# A nanobody against the charged loops of MgrA

A surface crowded with charges is hard to bind, because water already serves its polar groups well and a binder has to replace the hydrogen bonds it displaces. This site on MgrA, an HTH-type transcriptional regulator from Pirellulaceae, poses that problem. Its loops and short strands mix acidic and basic side chains with a few aromatic and aliphatic ones.

The target sequence is: MSDTNHQSLADEIGKKNAFSSPQQEAYLNLARTYENLSTKFSHLFKQHGLSAPQYNALRILRGEGRPLQIYQIAERMITRQTDITRLIERLEKSDLIKRERCEEDRRVVWITLTPTARRKLKRLDGPLESLHSQQFQGLSKAELSQLNQLLFRARKPS

The starting nanobody is: QVQLQESGGGLVQAGGSLRLSCAASGQTSSIIFMGWFRQAPGKEREFVALIRKKDGKTYYADSVQGRFTISRDNAETTVYLQMNSLKPEDTAVYYCAALQANRKRGGRPFSYWGQGTQVTVSS

Structure prediction before any mutation:
């Protein structure tokens, strides 16, 4: 049975000693929170034959609405891809993108979204909106805004 | 080098129409795409429409699909944006853009931008 009266990560995991630093505690809280939130999304993507990175790449292409080069997709991804070329190859094999090589410079490759991918994304839009609406129920709008600001600052130290 | 000159912006009431023009000059023979982006105050520049020089294929942002039409002249150095059924949210500075093949730098085409033309749609 879960204990709904926990006030900290230490309480949740039954930790007897203090965390070694506030940085350690914050890092572990991020990991646990991501794990708790992400499971339903991964399941939904799998039901539609996608991984989360594949979905992210397709959303970028739909959002941009124009041909993009592979590097433009990569720099907009939420997570860094160790092999963006393989991710693109798998999307192409699934008829979710088209690849066109530039005649003037064969090192330039254009990526566009297919109609099949647009339909798949449309089918996902509603279920994903529903899942997002259930996240962070314990936080107010102001607290979510603050959380977003803090997370951004944590990635971009000044 | 490619130089881009926009014209046709202005003030129009919601539901109205405007036609933007953009003339390209300079080294235009290796242009891959021409088109339009826009930037509203406090927002990032966003894609509106592109036309591919090779075959005239067109691309549109979802927000303008069915309302805006990009076209080009016979010499393929001027592009037009016909904007119909305009809405207040279309208010922005509209920038002409060209993407030119970069044979010397490998991999990344050059991007060229015009000075921008203001479009204001009043409610």
């Amino acid at each position: 049975m879960s204990d709904t009266n926990h006030q900290s990560l230490a309480d949740e995991i039954g930790k007897k000693n203090a965390f070694s630093s506030p940085q350690q505690e914050a890092y572990l809280n991020l990991a646990r929170t991501y794990e708790n939130l992400s499971t339903k999304f991964s399941h939904l993507f799998k039901q539609h034959g996608l991984s989360a990175p594949q979905y992210n790449a397709l959303r970028i292409l739909r959002g941009e609405g124009r041909p993009l080069q592979i590097y433009q997709i990569a720099e907009r991804m939420i997570t860094r891809q160790t092999d963006i070329t393989r991710l693109i190859e798998r999307l192409e094999k699934s008829d979710l993108i088209k690849r066109e090589r530039c005649e003037e410079d064969r090192r330039v490759v254009w990526i566009t979204l297919t109609p099949t991918a647009r339909r798949k994304l449309k089918r996902l839009d509603g279920p994903l909106e529903s899942l997002h609406s259930q996240q962070f129920q314990g936080l107010s709008k102001a607290e979510l805004s603050q959380l977003n600001q803090l997370l951004f600052r944590a990635r971009k130290p000044s | 080098q490619v130089q881009l000159q926009e014209s046709g912006g202005g003030l129009v009431q919601a539901g109205g129409s405007l036609r933007l023009s953009c003339a390209a000059s300079g080294q235009t023979s290796s242009i891959i795409f021409m088109g339009w982006f826009r930037q509203a105050p406090g927002k990032e520049r966003e894609f509106v429409a592109l036309i591919r020089k090779k075959d005239g294929k067109t691309y549109y942002a979802d927000s303008v699909q069915g309302r805006f039409t990009i076209s080009r002249d016979n010499a393929e150095t001027t592009v037009y944006l016909q904007m119909n059924s305009l809405k207040p949210e279309d208010t922005a500075v509209y920038y002409c853009a060209a993407l030119q093949a970069n044979r010397k730098r490998g991999g990344r085409p050059f991007s060229y931008w015009g000075q921008g033309t203001q479009v204001t749609v009043s409610s």

All structures here are computed, and each gain or loss in binding is a prediction that no measurement has confirmed. Numbering runs sequentially along each chain, with no antibody scheme, and residues belong to the binder unless assigned to the target.

In the starting model, Phe37, Phe47 and Leu50 gather around the target's Arg66. Phe33 and Tyr59 lie against the target's Pro67, while Ile32, Phe33 and Leu99 meet its Trp110. Arg52, Lys54 and Asp62 form salt bridges with the target's Glu100, Glu103 and Arg118, respectively. Each round is compared with the baseline, the best design up to that point.

## CDR3 and the target's acidic loop

Round 1 puts leucine in place of both Ala101 and Arg103 and is predicted to stabilize the complex. Ala101 only grazes the target's Glu104, whereas Leu101 reaches its Val108 and Trp110, nonpolar partners that suit a longer aliphatic chain. Arg103 donates a hydrogen bond to the backbone of the target's Glu104. Leu103 instead rests against the target's Asp105 and makes a backbone hydrogen bond to its Arg107.

Nearby, Gly107 gains a backbone hydrogen bond to the target's Gln69, Ile32 meets the target's Glu104, and Leu99 leaves the target's Trp110. A closer fit of CDR3 plausibly explains the gain, though neither leucine can be credited alone. Both enter the baseline.

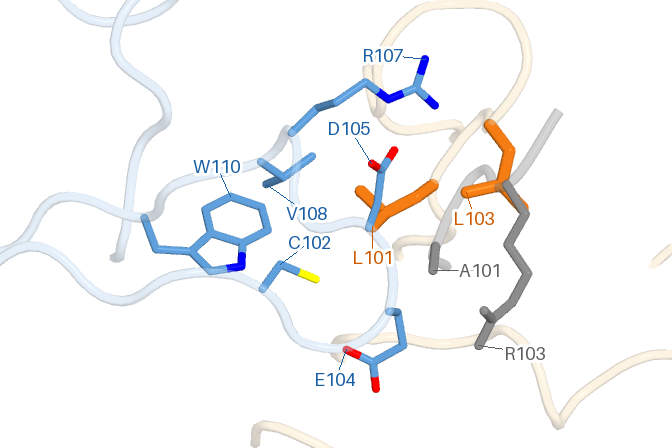
Leucines replace Ala101 and Arg103 near the target's Asp105, Arg107, Val108 and Trp110, with old side chains in gray, new ones in orange and target residues in blue. Here and below, any dashes link polar atoms that lie close in one sampled model; the discussion ignores those that don't recur across predictions.

Round 2, with proline in place of Gly106, is predicted to leave the complex about as stable as before. The glycine only skims the target's loop, while the proline ring lies against the target's Arg107. Leu99, Leu101 and Pro109 pick up contacts, but Phe33, Lys54 and Leu103 give some up. The gains and losses may simply cancel, and Gly106 stays.

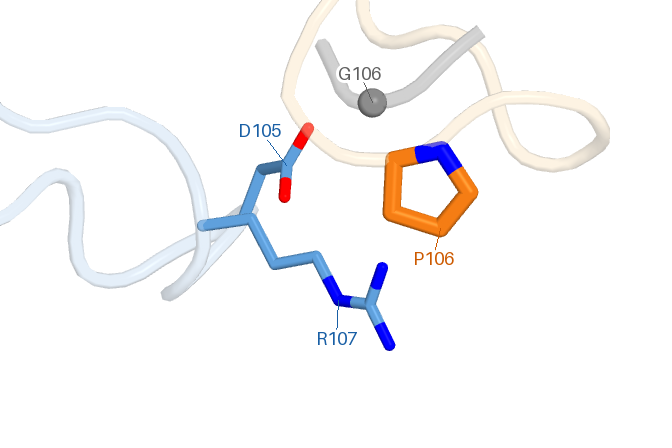
Proline replaces Gly106 beside the target's Asp105 and Arg107.

## CDR2 and the neighboring contacts

Round 3 places phenylalanine at Leu50, which is predicted to destabilize the complex. Both side chains pack against the target's Arg66, and Asp62 even gains a salt bridge with the target's Arg62, so the contacts do not explain the loss. A rigid ring may fit less comfortably than leucine near Phe37 and Phe47. Leu50 is kept.

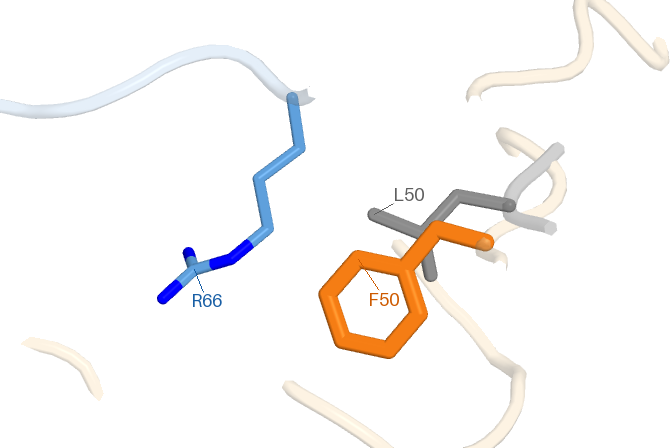
Phenylalanine replaces Leu50 next to the target's Arg66.

With serine in place of Tyr59, round 4 is predicted to destabilize the complex severely. Tyr59 lies against the target's Pro67, a favorable pairing of an aromatic face with a proline ring. The variant has no reliable modelled position, so its contacts are unknown, but serine is probably too small to supply that surface. The tyrosine remains.

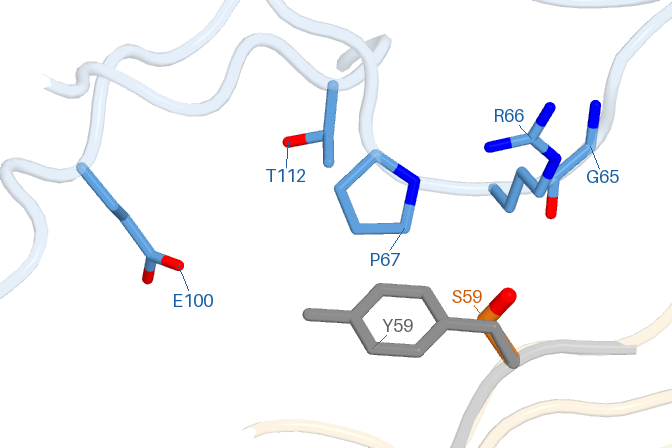
Serine replaces Tyr59, with the variant overlaid on the earlier pose near the target's Gly65, Arg66 and Pro67.

Round 5 combines lysine in place of Arg52, valine in place of Leu101 and methionine in place of Arg108. A large destabilization is predicted, and the binder cannot be placed with confidence. In the baseline, these positions pair with the target's Glu100, pack on its Val108 and Trp110, and rest on its Tyr71, respectively. Lysine offers fewer hydrogen-bonding options, valine has less reach and methionine lacks the charge. Any of these could matter, and none is adopted.

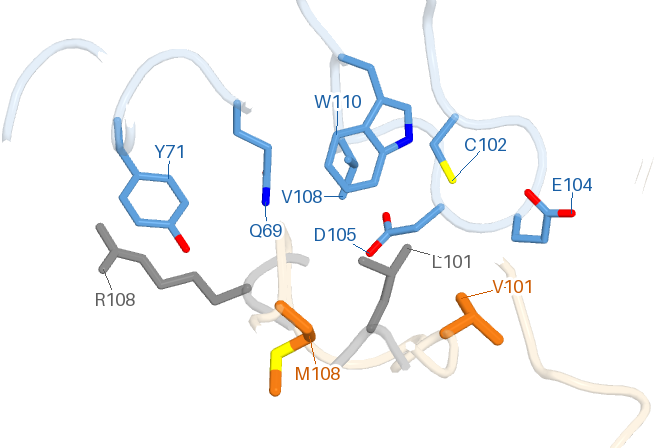
Valine replaces Leu101 and methionine replaces Arg108, near the target's Tyr71, Val108 and Trp110.

Tyrosine in place of Lys54 and histidine in place of Gly107 make up round 6, which is predicted to destabilize the complex sharply. No dependable pose emerges here either. Tyrosine cannot reproduce the salt bridge from Lys54 to the target's Glu103, and histidine adds bulk where the backbone of Gly107 approaches the target's Gln69. The two effects cannot be separated, and the baseline stands.

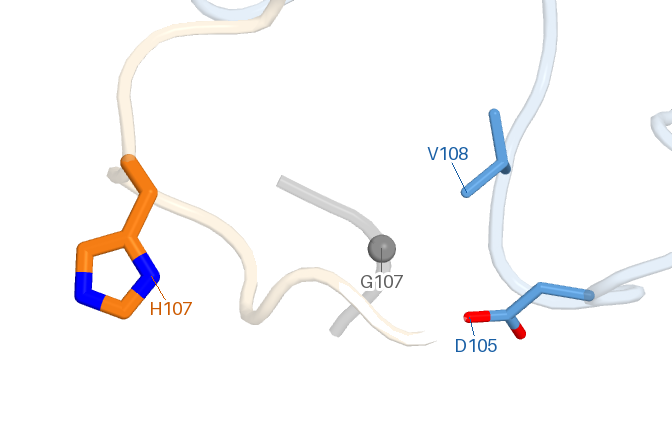
Histidine replaces Gly107, with the variant overlaid on the earlier pose beside the target's Asp105 and Val108.

## CDR3 along the target's Gln69 and Tyr71

In round 7, serine takes the place of Pro109 and is predicted to stabilize the complex. The proline packs against the target's Tyr71. Ser109 makes backbone hydrogen bonds to the target's Gln69 and Tyr71, and its side chain also bonds to that glutamine. Proline has no amide hydrogen to donate, so serine supplies a backbone donor as well as a small hydroxyl group. This polar pairing is the likely source of the gain, and Ser109 joins the baseline.

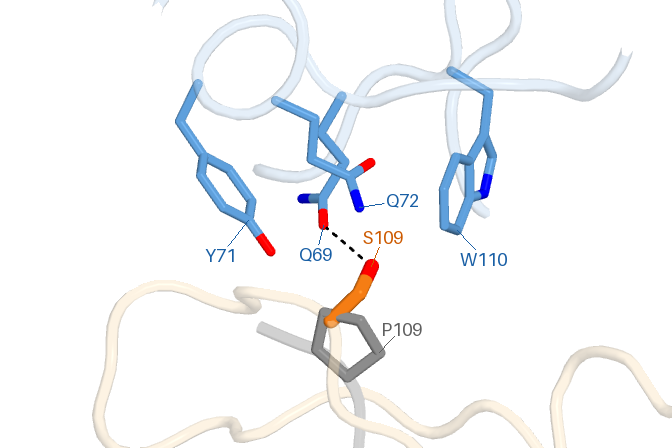
Serine replaces Pro109 beside the target's Gln69, Tyr71 and Gln72.

Round 8 tries arginine in place of Lys104, with no appreciable change in predicted stability. Neither side chain holds a lasting contact with the target, and the charge is conserved, so there is little for the interface to register. Lys104 is retained.

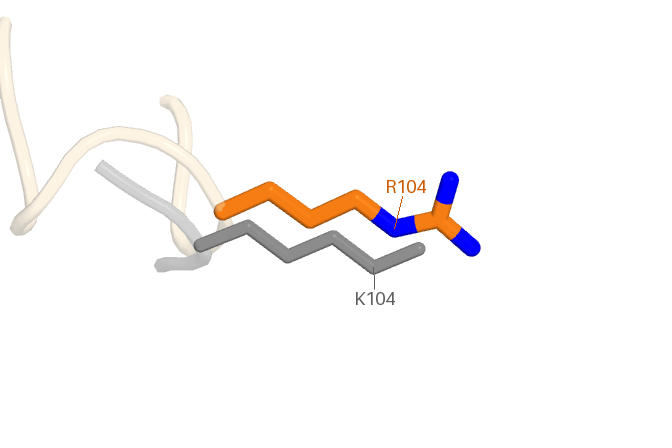
Arginine replaces Lys104, with no target residue close enough to be drawn.

Tyrosine in place of Arg108, in round 9, is predicted to destabilize the complex greatly. Arg108 rests on the target's Tyr71, but the new ring settles against the target's Val108 and Trp110. Ile32 loses the target's Glu104, Phe37 loses its Arg66, and Leu103 loses the backbone hydrogen bond to its Arg107. In this sequence, the ring seems to find its new partners at the expense of the wider fit. The change is not carried forward.

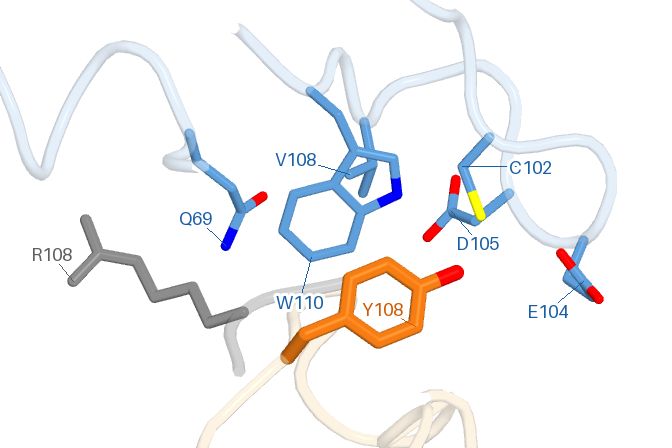
Tyrosine replaces Arg108 near the target's Val108 and Trp110, with the old binder overlaid on the new pose.

## CDR1 and CDR3 around the target's Trp110 and Tyr71

Round 10 introduces tryptophan in place of Phe33, and the prediction is a strongly destabilized complex. Phe33 touches both Pro67 and Trp110 of the target. The variant yields no trustworthy pose, but a reasonable inference is that the larger indole does not fit the space they leave. Phe33 stays.

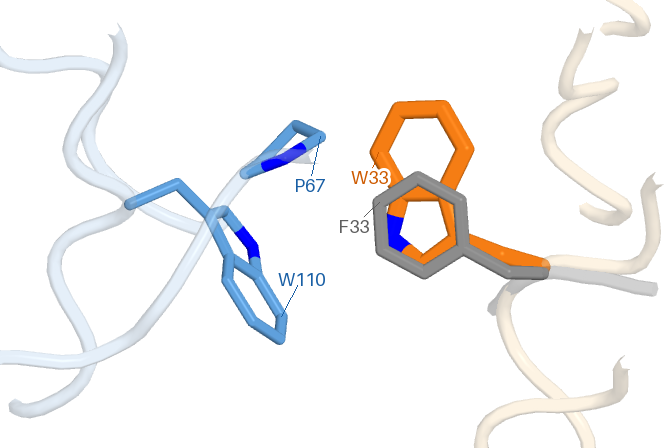
Tryptophan replaces Phe33 beside the target's Pro67 and Trp110.

Round 11 pairs glutamate in place of Arg108 with arginine in place of Ser109 and is predicted to destabilize the complex heavily. Glu108 finds no steady partner to replace the target's Tyr71. Arg109 forms a salt bridge with the target's Glu75 but gives up the serine's hydrogen bonds. Phe110 gains contact with the target's Arg66, while Leu103 and Gly107 lose their backbone bonds to the target. An exposed ion pair appears to be poor compensation for close backbone pairing, and both changes are dropped.

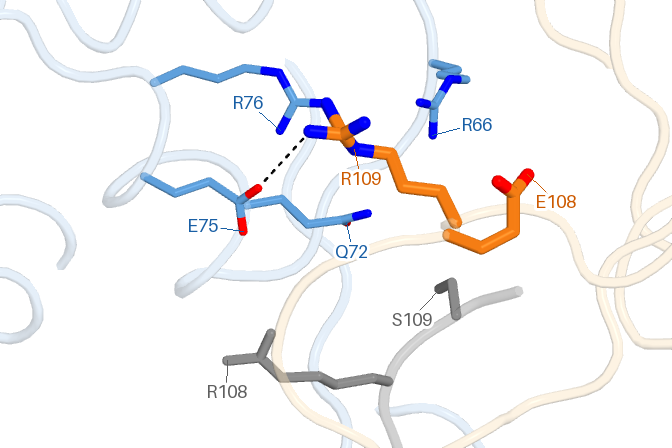
Glutamate replaces Arg108 and arginine replaces Ser109 near the target's Gln72, Glu75 and Arg76, with the old binder overlaid on the new pose.

Round 12 has alanine in place of Gly56, proline in place of Gly106 and tyrosine in place of Arg108. Together they are predicted to destabilize the complex substantially. Position 56 makes no steady target contact in either form. Pro106 leaves the vicinity of the target's Arg107 and merely brushes its Tyr71, and Tyr108 makes a backbone hydrogen bond to that tyrosine where Arg108 packs against it. Gly107 and Ser109 lose their backbone bonds to the target's Gln69, and Leu101 leaves the target's Trp110. CDR3 appears to have slipped out of register, and the baseline is unchanged.

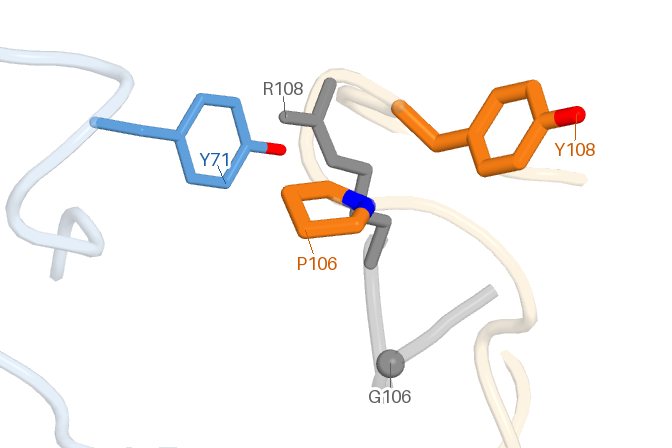
Proline replaces Gly106 and tyrosine replaces Arg108 near the target's Tyr71, with the old binder overlaid on the new pose.

For round 13, arginine stands in place of both Met34 and Lys104, and predicted stability is essentially unchanged. Neither position engages the target steadily before or after. Position 34 usually points into a nanobody's core, so a neutral binding prediction is no assurance that the fold tolerates a charge there. Neither arginine is kept.

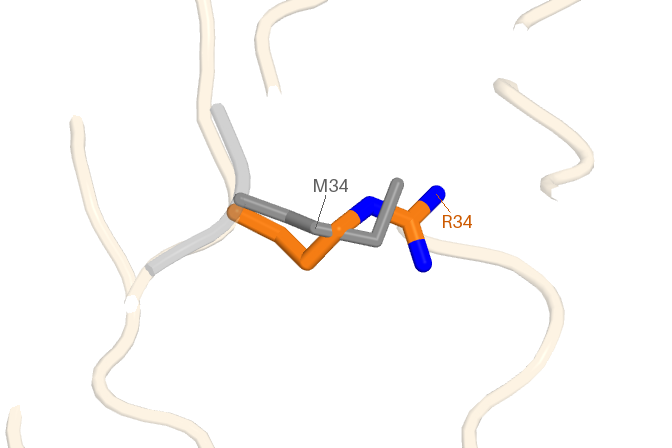
Arginine replaces Met34, with no target residue near enough to be drawn.

Round 14 brings isoleucine in place of Leu99, proline in place of Gly106 and tyrosine in place of Arg108, a combination predicted to stabilize the complex. Pro106 lies against the target's Arg107, which glycine only skims, and Tyr108 takes over the packing on the target's Tyr71. Ile99 lightly touches the target's Arg66, as leucine does, and also brushes its Trp110. Ile32 gains the target's Cys102 and Trp110. Leu101 trades the target's Trp110 for its Cys102, and Leu103 loses its backbone bond to the target's Arg107.

The same proline and tyrosine appear in round 12, but here the backbone bonds to the target's Gln69 survive. Branched Ile99 may help seat the loop, or Ala56 may have hindered the earlier variant, and no round isolates either. All three changes enter the baseline.

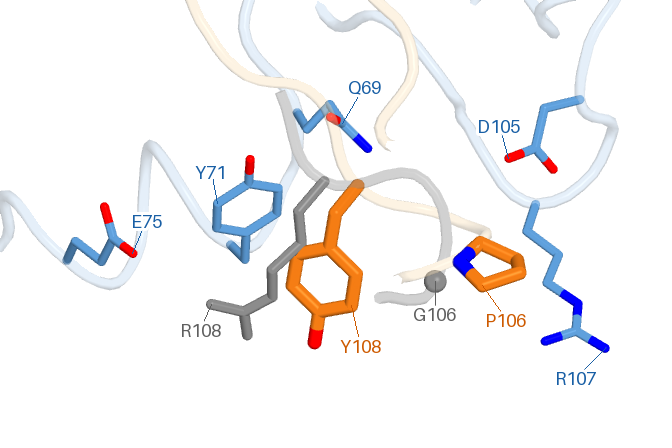
Proline replaces Gly106 and tyrosine replaces Arg108 beside the target's Gln69, Tyr71 and Arg107.

## CDR2 at the target's Pro67 and Glu100

Round 15 sets histidine in place of Leu50, lysine in place of Arg52 and tryptophan in place of Tyr59, and is predicted to destabilize the complex by a wide margin. His50 keeps contact with the target's Arg66, adds its Pro67 and hydrogen-bonds to the backbone of its Gly65. Lys52 preserves the salt bridge with the target's Glu100. Trp59, however, moves off the target's Pro67 and onto its Thr112.

Ile99 now packs on the target's Arg66 while Phe37 loses it, and Asp55 comes close to the like charge of the target's Glu100. That repulsion and the displaced aromatic contacts may outweigh the new hydrogen bond, though no single change can be blamed. The baseline is kept.

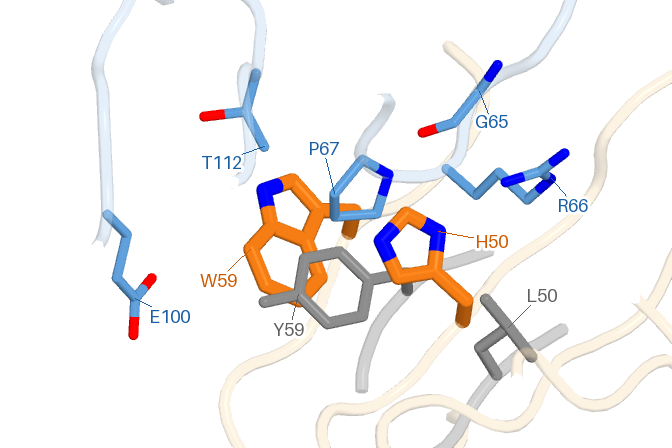
Histidine replaces Leu50 and tryptophan replaces Tyr59 near the target's Gly65, Arg66, Pro67 and Thr112.

## The assembled interface

The best design overall comes from round 14: QVQLQESGGGLVQAGGSLRLSCAASGQTSSIIFMGWFRQAPGKEREFVALIRKKDGKTYYADSVQGRFTISRDNAETTVYLQMNSLKPEDTAVYYCAAIQLNLKRPGYSFSYWGQGTQVTVSS

It differs from the start only in CDR3, carrying Ile99, Leu101, Leu103, Pro106, Tyr108 and Ser109. It is predicted to form a much more stable complex than the starting nanobody, with moderate confidence in the modelled interface.

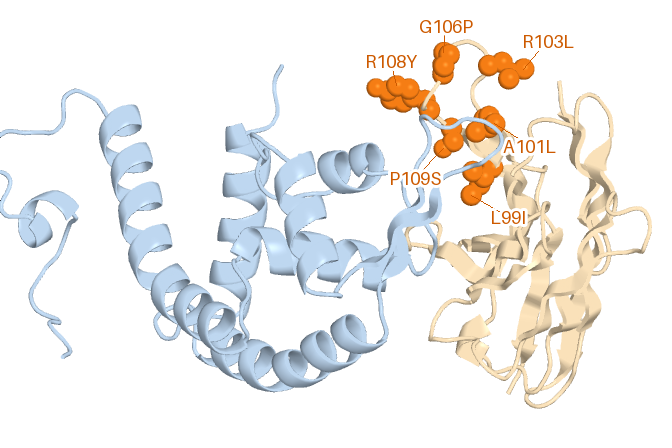
The whole final complex shows the target in pale blue and the binder in pale orange, with side chains that differ from the start as orange spheres.

## What the predictions favor at this site

The predictions favor nonpolar side chains of closely matched size around the target's Arg66, Pro67 and Trp110. Phe33, Leu50 and Tyr59 fare better than every variant that replaces them, with Ile32, Phe37 and Phe47 completing the surface. Larger rings at positions 33 and 50, and a small polar residue at 59, are changes to avoid.

The favored designs keep Arg52 and Lys54 opposite the target's Glu100 and Glu103, and Asp62 opposite its Arg118, although none of these pairs is tested alone. In the best design, Lys57 also pairs with the target's Glu100, at the price of lying near its Lys98. Bringing an acid toward that glutamate is likely to be unhelpful.

In CDR3, the predictions favor leucine at 101 against the target's Val108 and the adjoining loop, with Gly107 and Ser109 hydrogen-bonded to the target's Gln69. Position 108 does best when it packs on the target's Tyr71. Arginine does so, but tyrosine is favored only in the company of Ile99 and Pro106, so those three are best carried together. Arginine offers no predicted gain at positions 34 and 104, which lack steady target contact, and a new salt bridge is not expected to repay the loss of the loop's backbone hydrogen bonds.